Substitutions in a minibinder against a Cognatishimia copper(I)-binding protein

The target was a copper(I)-binding protein from Cognatishimia, or possibly one domain of it: MRLASLIALTAFLMAPPAFAEDDDHVAKIGEVRLLHGWARAPEEGSNSVQVFFEIEHNGATPATLVSVESEISQSANVMAASTKAGGTAVDLGAFPLTPGEDFDLGPETVFIRLNGVSAHLHEGDEIEVTVLIEPFGEVDLHVEILDHDANNHAHAGHNH

The starting design was this 79-residue minibinder: QKLPFYDEDFDPSDYDIEPGEAHEEDYERDGVRYRAFYFVDSDGNTPYVVYRLDEDISDYSPEAQTWYKIFQSFLRAQQ

The predicted pose of the binder on its target:
């Protein structure tokens, strides 16, 4: 009787984490959700890829996007786009996520830059990135590759 | 929706600031009050945005509204 009661209680207290949050388009870690991962196919001669996604922080715990990794790249940075014509993007290092705030990464604001990309990427391909969000941990996000000149994607608020 | 707002007379290099931090500065020009937000990296690159204090943030472009939230997040974390 001693063994069975401990195991059964533990199993009932652990809700499976894979329910509705296991959608291909949603990644969840702790109080943070990542959605709508996309990237532009690299331009000719480039081995750099910009990755974008939506961040929802629906909790109360201060969090930080600390790093991003991908098997197809040598490194990655969290970048602030230049707001001035001809300016240089700035490496932020980390990105604080205020509780209760939502952030839309985009090419004119904040984005992930994958460096030293070794894969051939075409429109319709899918890659995976691993995002570290302290204090919650790592989560994998699927990223859809769009055409290199996609201008009317969802982050701009356009439906066409 | 409005395009991102900026003020070509605002120059963040006029300020002593720590690289890698977000900053804000209020100023007035021709009777209009402004709030600027900016980063500075160790190479002196300075992305910035400028908002009029007499306008509602919701009247700005989606890009400008996103920048506003980004700067607020950094400034809050630095407090």
């Amino acid at each position: 009787m001693r063994l069975a009661s401990l195991i059964a209680l533990t199993a009932f207290l652990m809700a499976p984490p894979a329910f509705a949050e296991d959608d291909d388009h949603v990644a969840k870690i702790g109080e943070v959700r990542l959605l709508h991962g996309w990237a532009r196919a690299p331009e000719e001669g480039s081995n750099s890829v910009q990755v974008f996604f939506e961040i929802e922080h629906n909790g109360a715990t201060p969090a930080t996007l600390v790093s991003v990794e991908s098997e197809i790249s040598q490194s990655a940075n969290v970048m602030a786009a230049s707001t001035k014509a001809g300016g240089t993007a700035v490496d932020l290092g980390a990105f604080p996520l205020t509780p209760g705030e939502d952030f839309d990464l985009g090419p004119e604001t904040v984005f992930i830059r994958l460096n030293g990309v070794s894969a051939h990427l075409h429109e319709g391909d899918e890659i995976e990135v691993t995002v570290l969000i302290e204090p919650f941990g790592e989560v994998d996000l699927h990223v859809e590759i769009l055409d290199h000149d996609a201008n009317n994607h969802a982050h701009a608020g356009h439906n066409h | 929706q409005k395009l991102p707002f900026y003020d070509e007379d605002f120059d963040p290099s006029d300020y002593d600031i720590e690289p890698g931090e977000a900053h804000e500065e209020d100023y007035e020009r021709d009777g209009v009050r402004y709030r600027a937000f900016y980063f500075v990296d160790s190479d002196g690159n300075t992305p910035y945005v400028v908002y009029r204090l007499d306008e509602d943030i919701s009247d700005y472009s989606p890009e400008a509204q996103t920048w506003y939230k980004i700067f607020q997040s950094f400034l809050r974390a630095q407090q």

Nobody measured binding here, so every structure and outcome below is a computed prediction.

The first mutant combined N45->F, K69->L, S73->D and R76->Y in the binder, and it ranked far worse than the starting design. On the binder's helix, S73 had made hydrogen bonds to the backbone of target P96 and T98. D73 kept a bond to T98, but lost the backbone bonds and put a negative charge near target E101. L69 could not replace the lysine's bond to the backbone of target D102, and Y76 lost touch with T98. These polar losses may have outweighed the wider contact that F45 made around target T88.

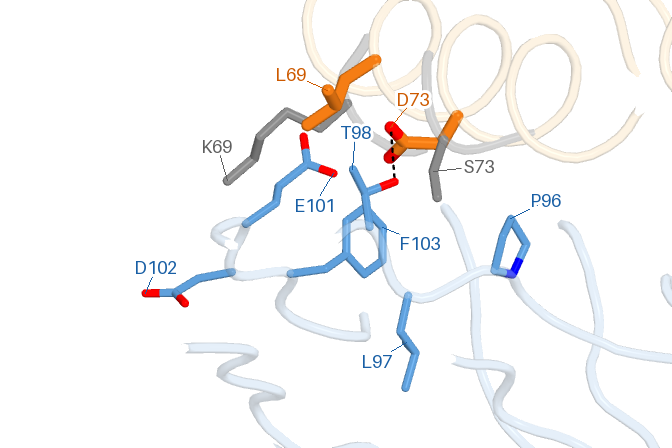
S73->D and K69->L near target P96, T98, E101 and D102, with old side chains in gray, new ones in orange and target residues in blue. Each close-up shows one of several predicted models, with close polar atoms joined by dashes; the text follows the consensus of the predictions, so the two can differ.

The single helix substitution I70->V was predicted to stabilize the complex, and it became the running best. Valine reached target F95 and V110 just as isoleucine had, with one carbon fewer. A smaller side chain may have let the helix settle more comfortably on this hydrophobic patch, though the contacts gave no clear explanation.

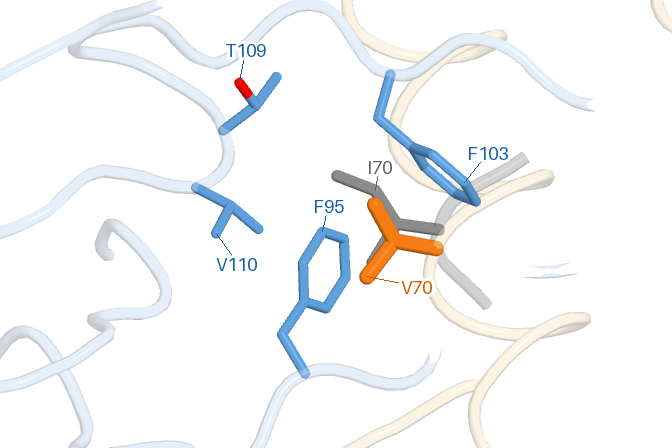
I70->V beside target F95, F103 and V110.

Next came F39->Y, D41->L, Y48->K and F74->Y, which together were expected to reduce affinity sharply. The mutant could not be placed on the target with any certainty. Binder F74 had rested against target L92, F95 and P96, where a hydroxyl might be costly to bury, but three strand residues at the interface changed along with it.

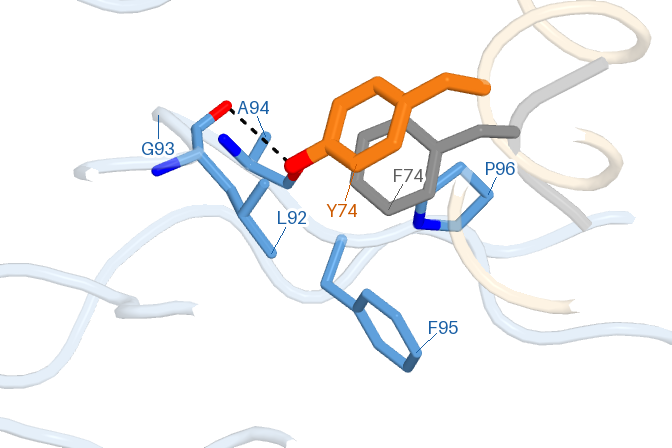
F74->Y with target L92, F95 and P96.

K69->Q, on the helix, ranked worse than the running best. Glutamine kept the lysine's contacts with target F103 and the D102 backbone, and even added a hydrogen bond to target E101. However, binder S73 lost its bonds to the backbone of target P96 and T98. That loss, or the removal of a positive charge beside two acidic residues, could account for the result.

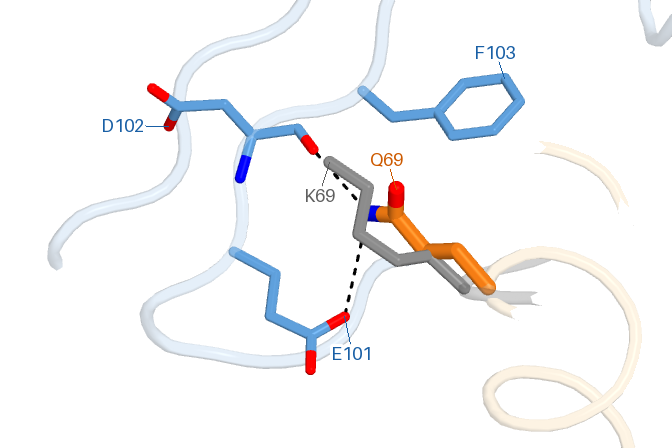
K69->Q next to target E101, D102 and F103.

Pairing K69->M with A77->L was predicted to destabilize the complex severely, and no reliable binding arrangement emerged. Methionine had no way to donate the lysine's hydrogen bond to target D102, while leucine added bulk where the small binder A77 had met target P96. Either could have been responsible.

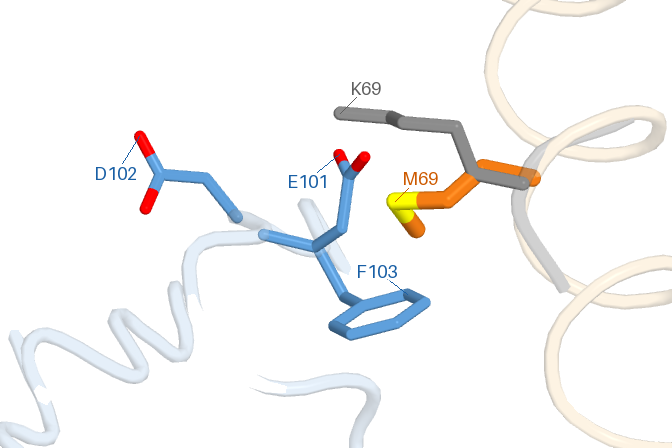
K69->M laid onto the earlier design's pose, near target E101, D102 and F103.

A mutant carrying F39->M, Y48->T, V49->S and R76->L ranked far worse. On the binder's strands, M39 still touched target L92, T48 kept the backbone hydrogen bond to target T83, and position 49 remained peripheral. L76 only grazed target T98, which arginine had leaned on, and binder K69 lost its bond to target D102. The drop was larger than these contact changes readily explained.

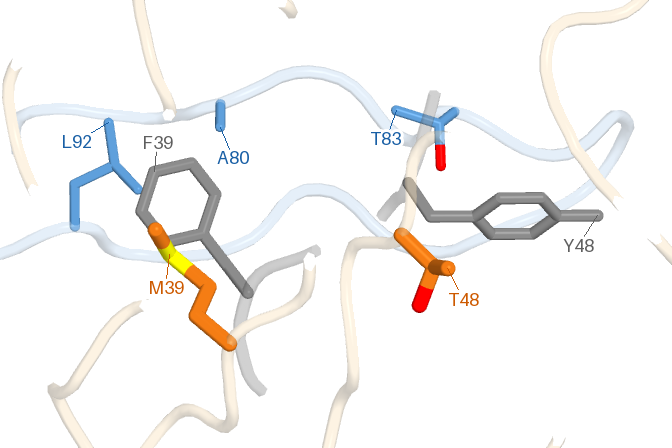
Y48->T and F39->M with target A80, T83 and L92.

Y6->F with F39->Y left predicted binding about the same, so neither was kept. The strand residue Y39 reached target V90 as well as L92, but the loop residue F6 gave up the tyrosine's contact with target K84, and binder N45 came away from target T88. The gains and losses may simply have cancelled.

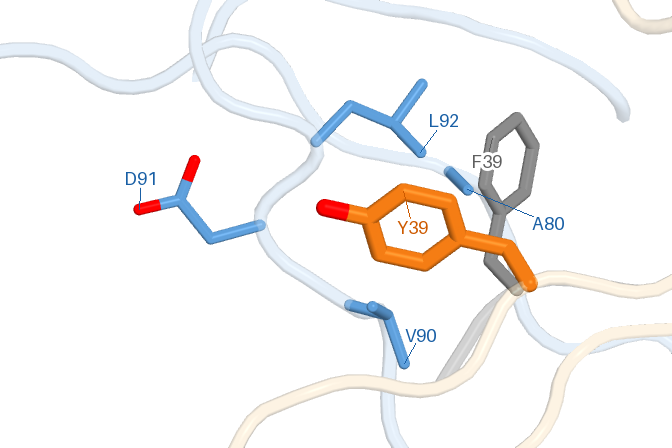
F39->Y alongside target V90, D91 and L92.

F39->Y together with P47->A was expected to enhance affinity, and this pair was carried forward. Y39 again covered target V90 and L92, now with a hydrogen bond to the L92 backbone. A47 kept proline's contact with V90, and binder D41 gained a bond to the backbone of target D91, although the helix lost its bonds to the target D102 and P96 backbones. Since Y39 had brought no net gain in the previous mutant, replacing the rigid proline may have helped the strands sit better, but A47 was never tested alone.

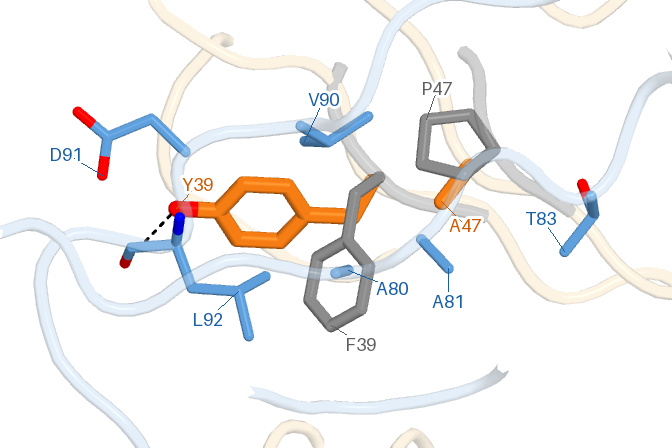
F39->Y and P47->A around target V90, D91 and L92.

With A47->F and R76->W, the prediction was for greatly diminished binding, and the mutant had no dependable position on the target. Binder position 47 had held only compact residues against target V90, so a phenyl ring may not have fitted. Tryptophan also displaced an arginine that had been hydrogen bonded to target T98.

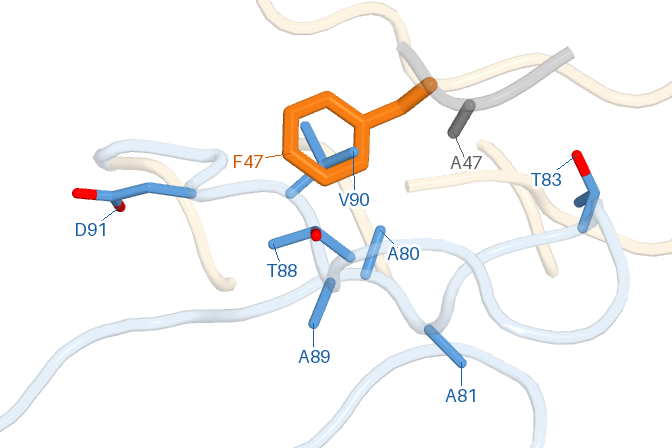
A47->F laid onto the earlier design's pose, with target A80, T83 and V90.

The set Y39->P, E63->F, T66->V and F74->V ranked far worse, with the placement of the binder left uncertain. Proline suits the middle of a strand poorly, and it removed the ring that had covered target V90 and L92. V74 offered much less surface to target L92, F95 and P96. The part played by the helix substitutions near target E108 and T109 could not be separated out.

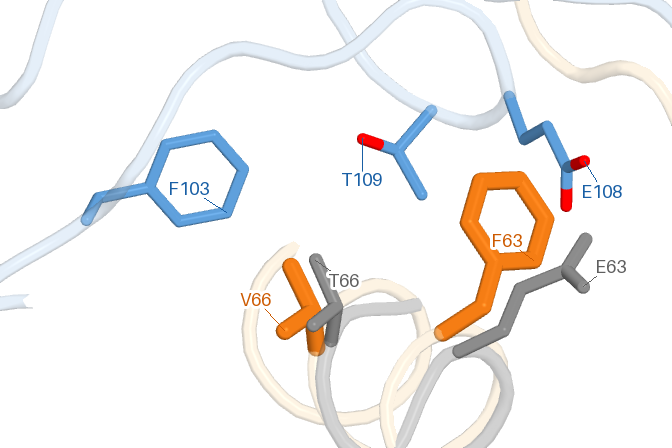
T66->V and E63->F laid onto the earlier design's pose, near target F103, E108 and T109.

N45->W plus R76->Y was predicted to destabilize the complex. Despite its size, W45 touched only target T88, whereas asparagine had also reached V90. Y76 stayed against target T98 but lacked the arginine's hydrogen bond to it. Neither aromatic ring appeared to offer anything that the polar residue had not.

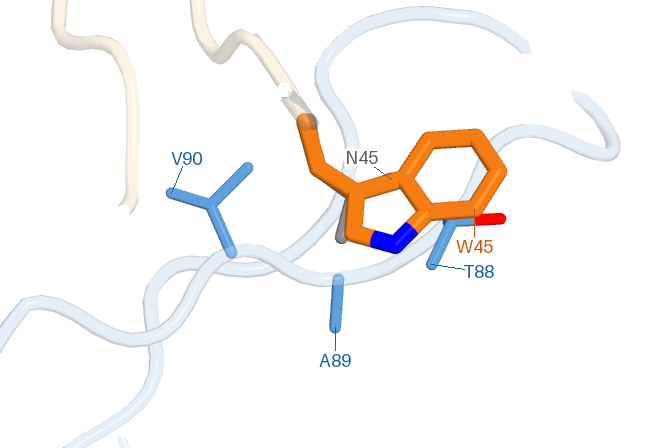
N45->W beside target T88, A89 and V90.

A large reduction in affinity was expected from V70->W with A77->I, both on the helix. W70 still met target F95 and F103, but exchanged V110 for L92, while binder F74 lost L92. I77 remained on target P96, and binder S73 slipped off it. This looked like crowding, with larger side chains displacing their neighbours.

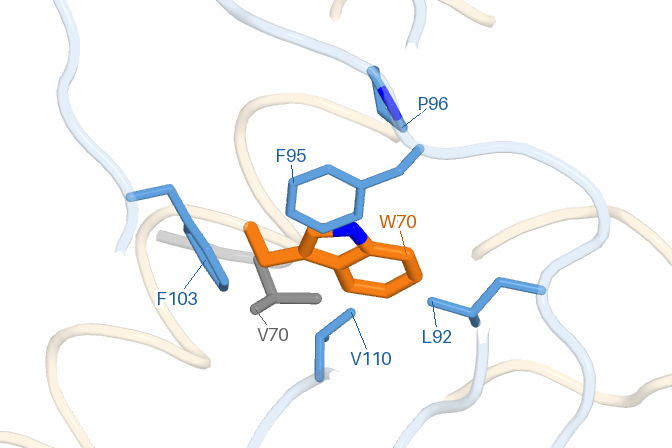
V70->W among target L92, F95, F103 and V110.

D41->M combined with V70->I ranked far worse and gave no trustworthy model of the complex. The strand residue D41 had touched target V90 and D91 and bonded to the D91 backbone. Isoleucine at 70 had been compatible with a docked complex in the starting design, so suspicion fell more on M41, although the reversion probably cost something too.

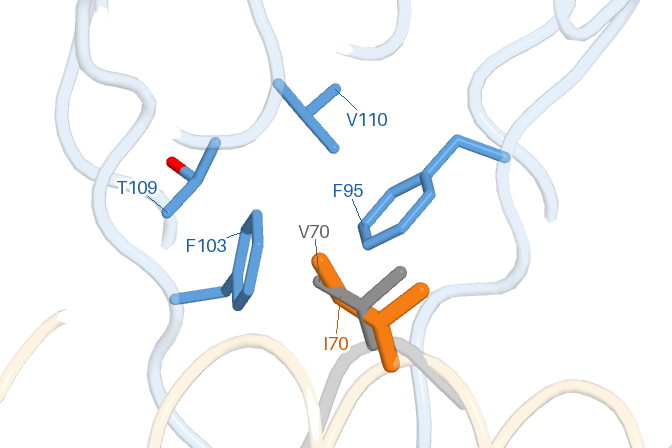
V70->I with target F95, F103 and V110.

On its own, K69->R was predicted to diminish binding. The lysine had lain against target F103, whereas arginine found no lasting partner, and binder S73 and R76 lost close contact with target P96 and T98, respectively. Positive charge alone was evidently insufficient, which suggested that lysine's slimmer shape mattered as well.

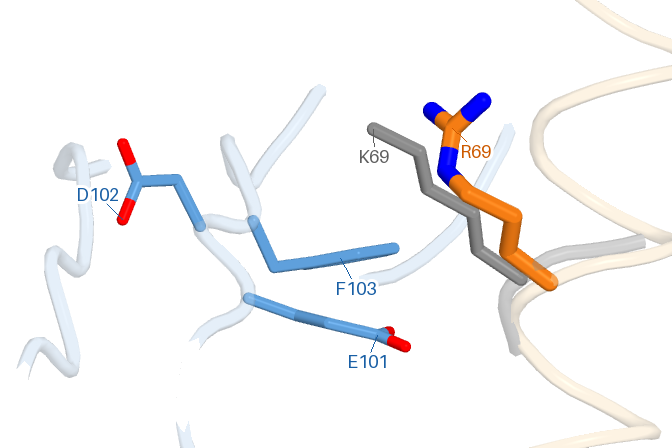
K69->R near target E101, D102 and F103.

T46->V made no appreciable difference to the ranking and was not retained. Threonine and valine are similar in shape, and either one only brushed target V90 from this strand position.

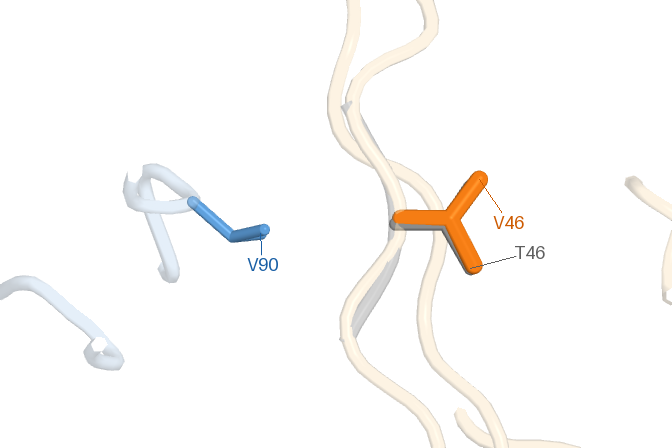
T46->V next to target V90.

A mutant with Y6->F, E55->R, E63->L and T66->S was predicted to boost binding, and all four substitutions entered the running best. Binder E63 had sat close to the like charge of target E108, and leucine kept the contact without that repulsion. S66 largely withdrew from target F103 and T109, and the loop residues 6 and 55 had no consistent target contact before or after. Binder S73 also regained its bond to the target P96 backbone while losing one to T98. Charge relief was a plausible cause, but no mutant isolated it.

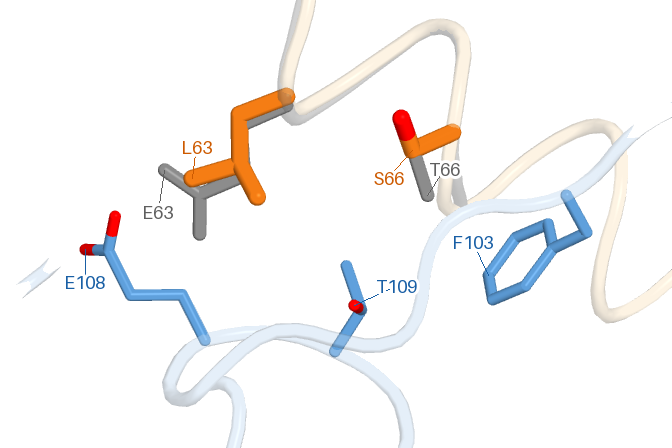
E63->L and T66->S with target F103, E108 and T109.

Y48->T, L63->Y, F74->L and R76->I together ranked worse. T48 preserved the backbone bond to target T83 but lost target K84, and Y63 added target T109 to its contact with E108. L74 held only target P96, giving up L92 and F95, and I76 let go of target T98. The thinner hydrophobic contact and the missing hydrogen bond to T98 probably both contributed.

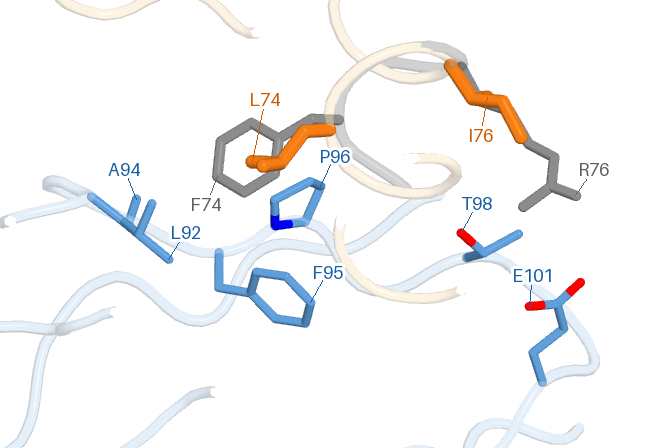
F74->L and R76->I near target L92, F95, P96 and T98.

The best design overall carried Y6->F, F39->Y, P47->A, E55->R, E63->L, T66->S and I70->V. It ranked far better than the start, and its interface was predicted with confidence: QKLPFFDEDFDPSDYDIEPGEAHEEDYERDGVRYRAFYYVDSDGNTAYVVYRLDRDISDYSPLAQSWYKVFQSFLRAQQ

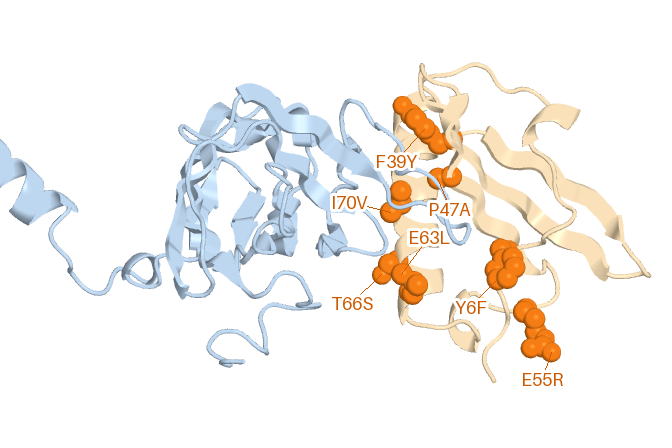
The whole final complex, with the target in pale blue, the binder in pale orange and the side chains that differ from the start as orange spheres.

For this target, the predictions favored a binder helix with closely fitted hydrophobic residues: a small V70 against target F95, F103 and V110, an aromatic F74 across L92, F95 and P96, and A77 on P96. Binder W67, which was never varied, covered target A80, A81, T83 and T109 and bonded to the E108 backbone. Around these, the favored residues were lysine at 69 by target E101 to F103, serine at 73 for the P96 backbone, arginine at 76 for T98 and an uncharged leucine at 63 beside E108.

On the binder's strands, the predictions favored Y39 and D41 bonding to the backbone of target L92 and D91, a small A47 against V90, N45 by T88, and Y48 along T83 and K84. They went against mutants that added bulk at binder 45, 47, 70 or 77, replaced K69, F74 or R76, or put an acid near target E101. Most of those substitutions came in groups, so the firmest single-position preferences were valine over isoleucine at 70 and lysine over glutamine or arginine at 69.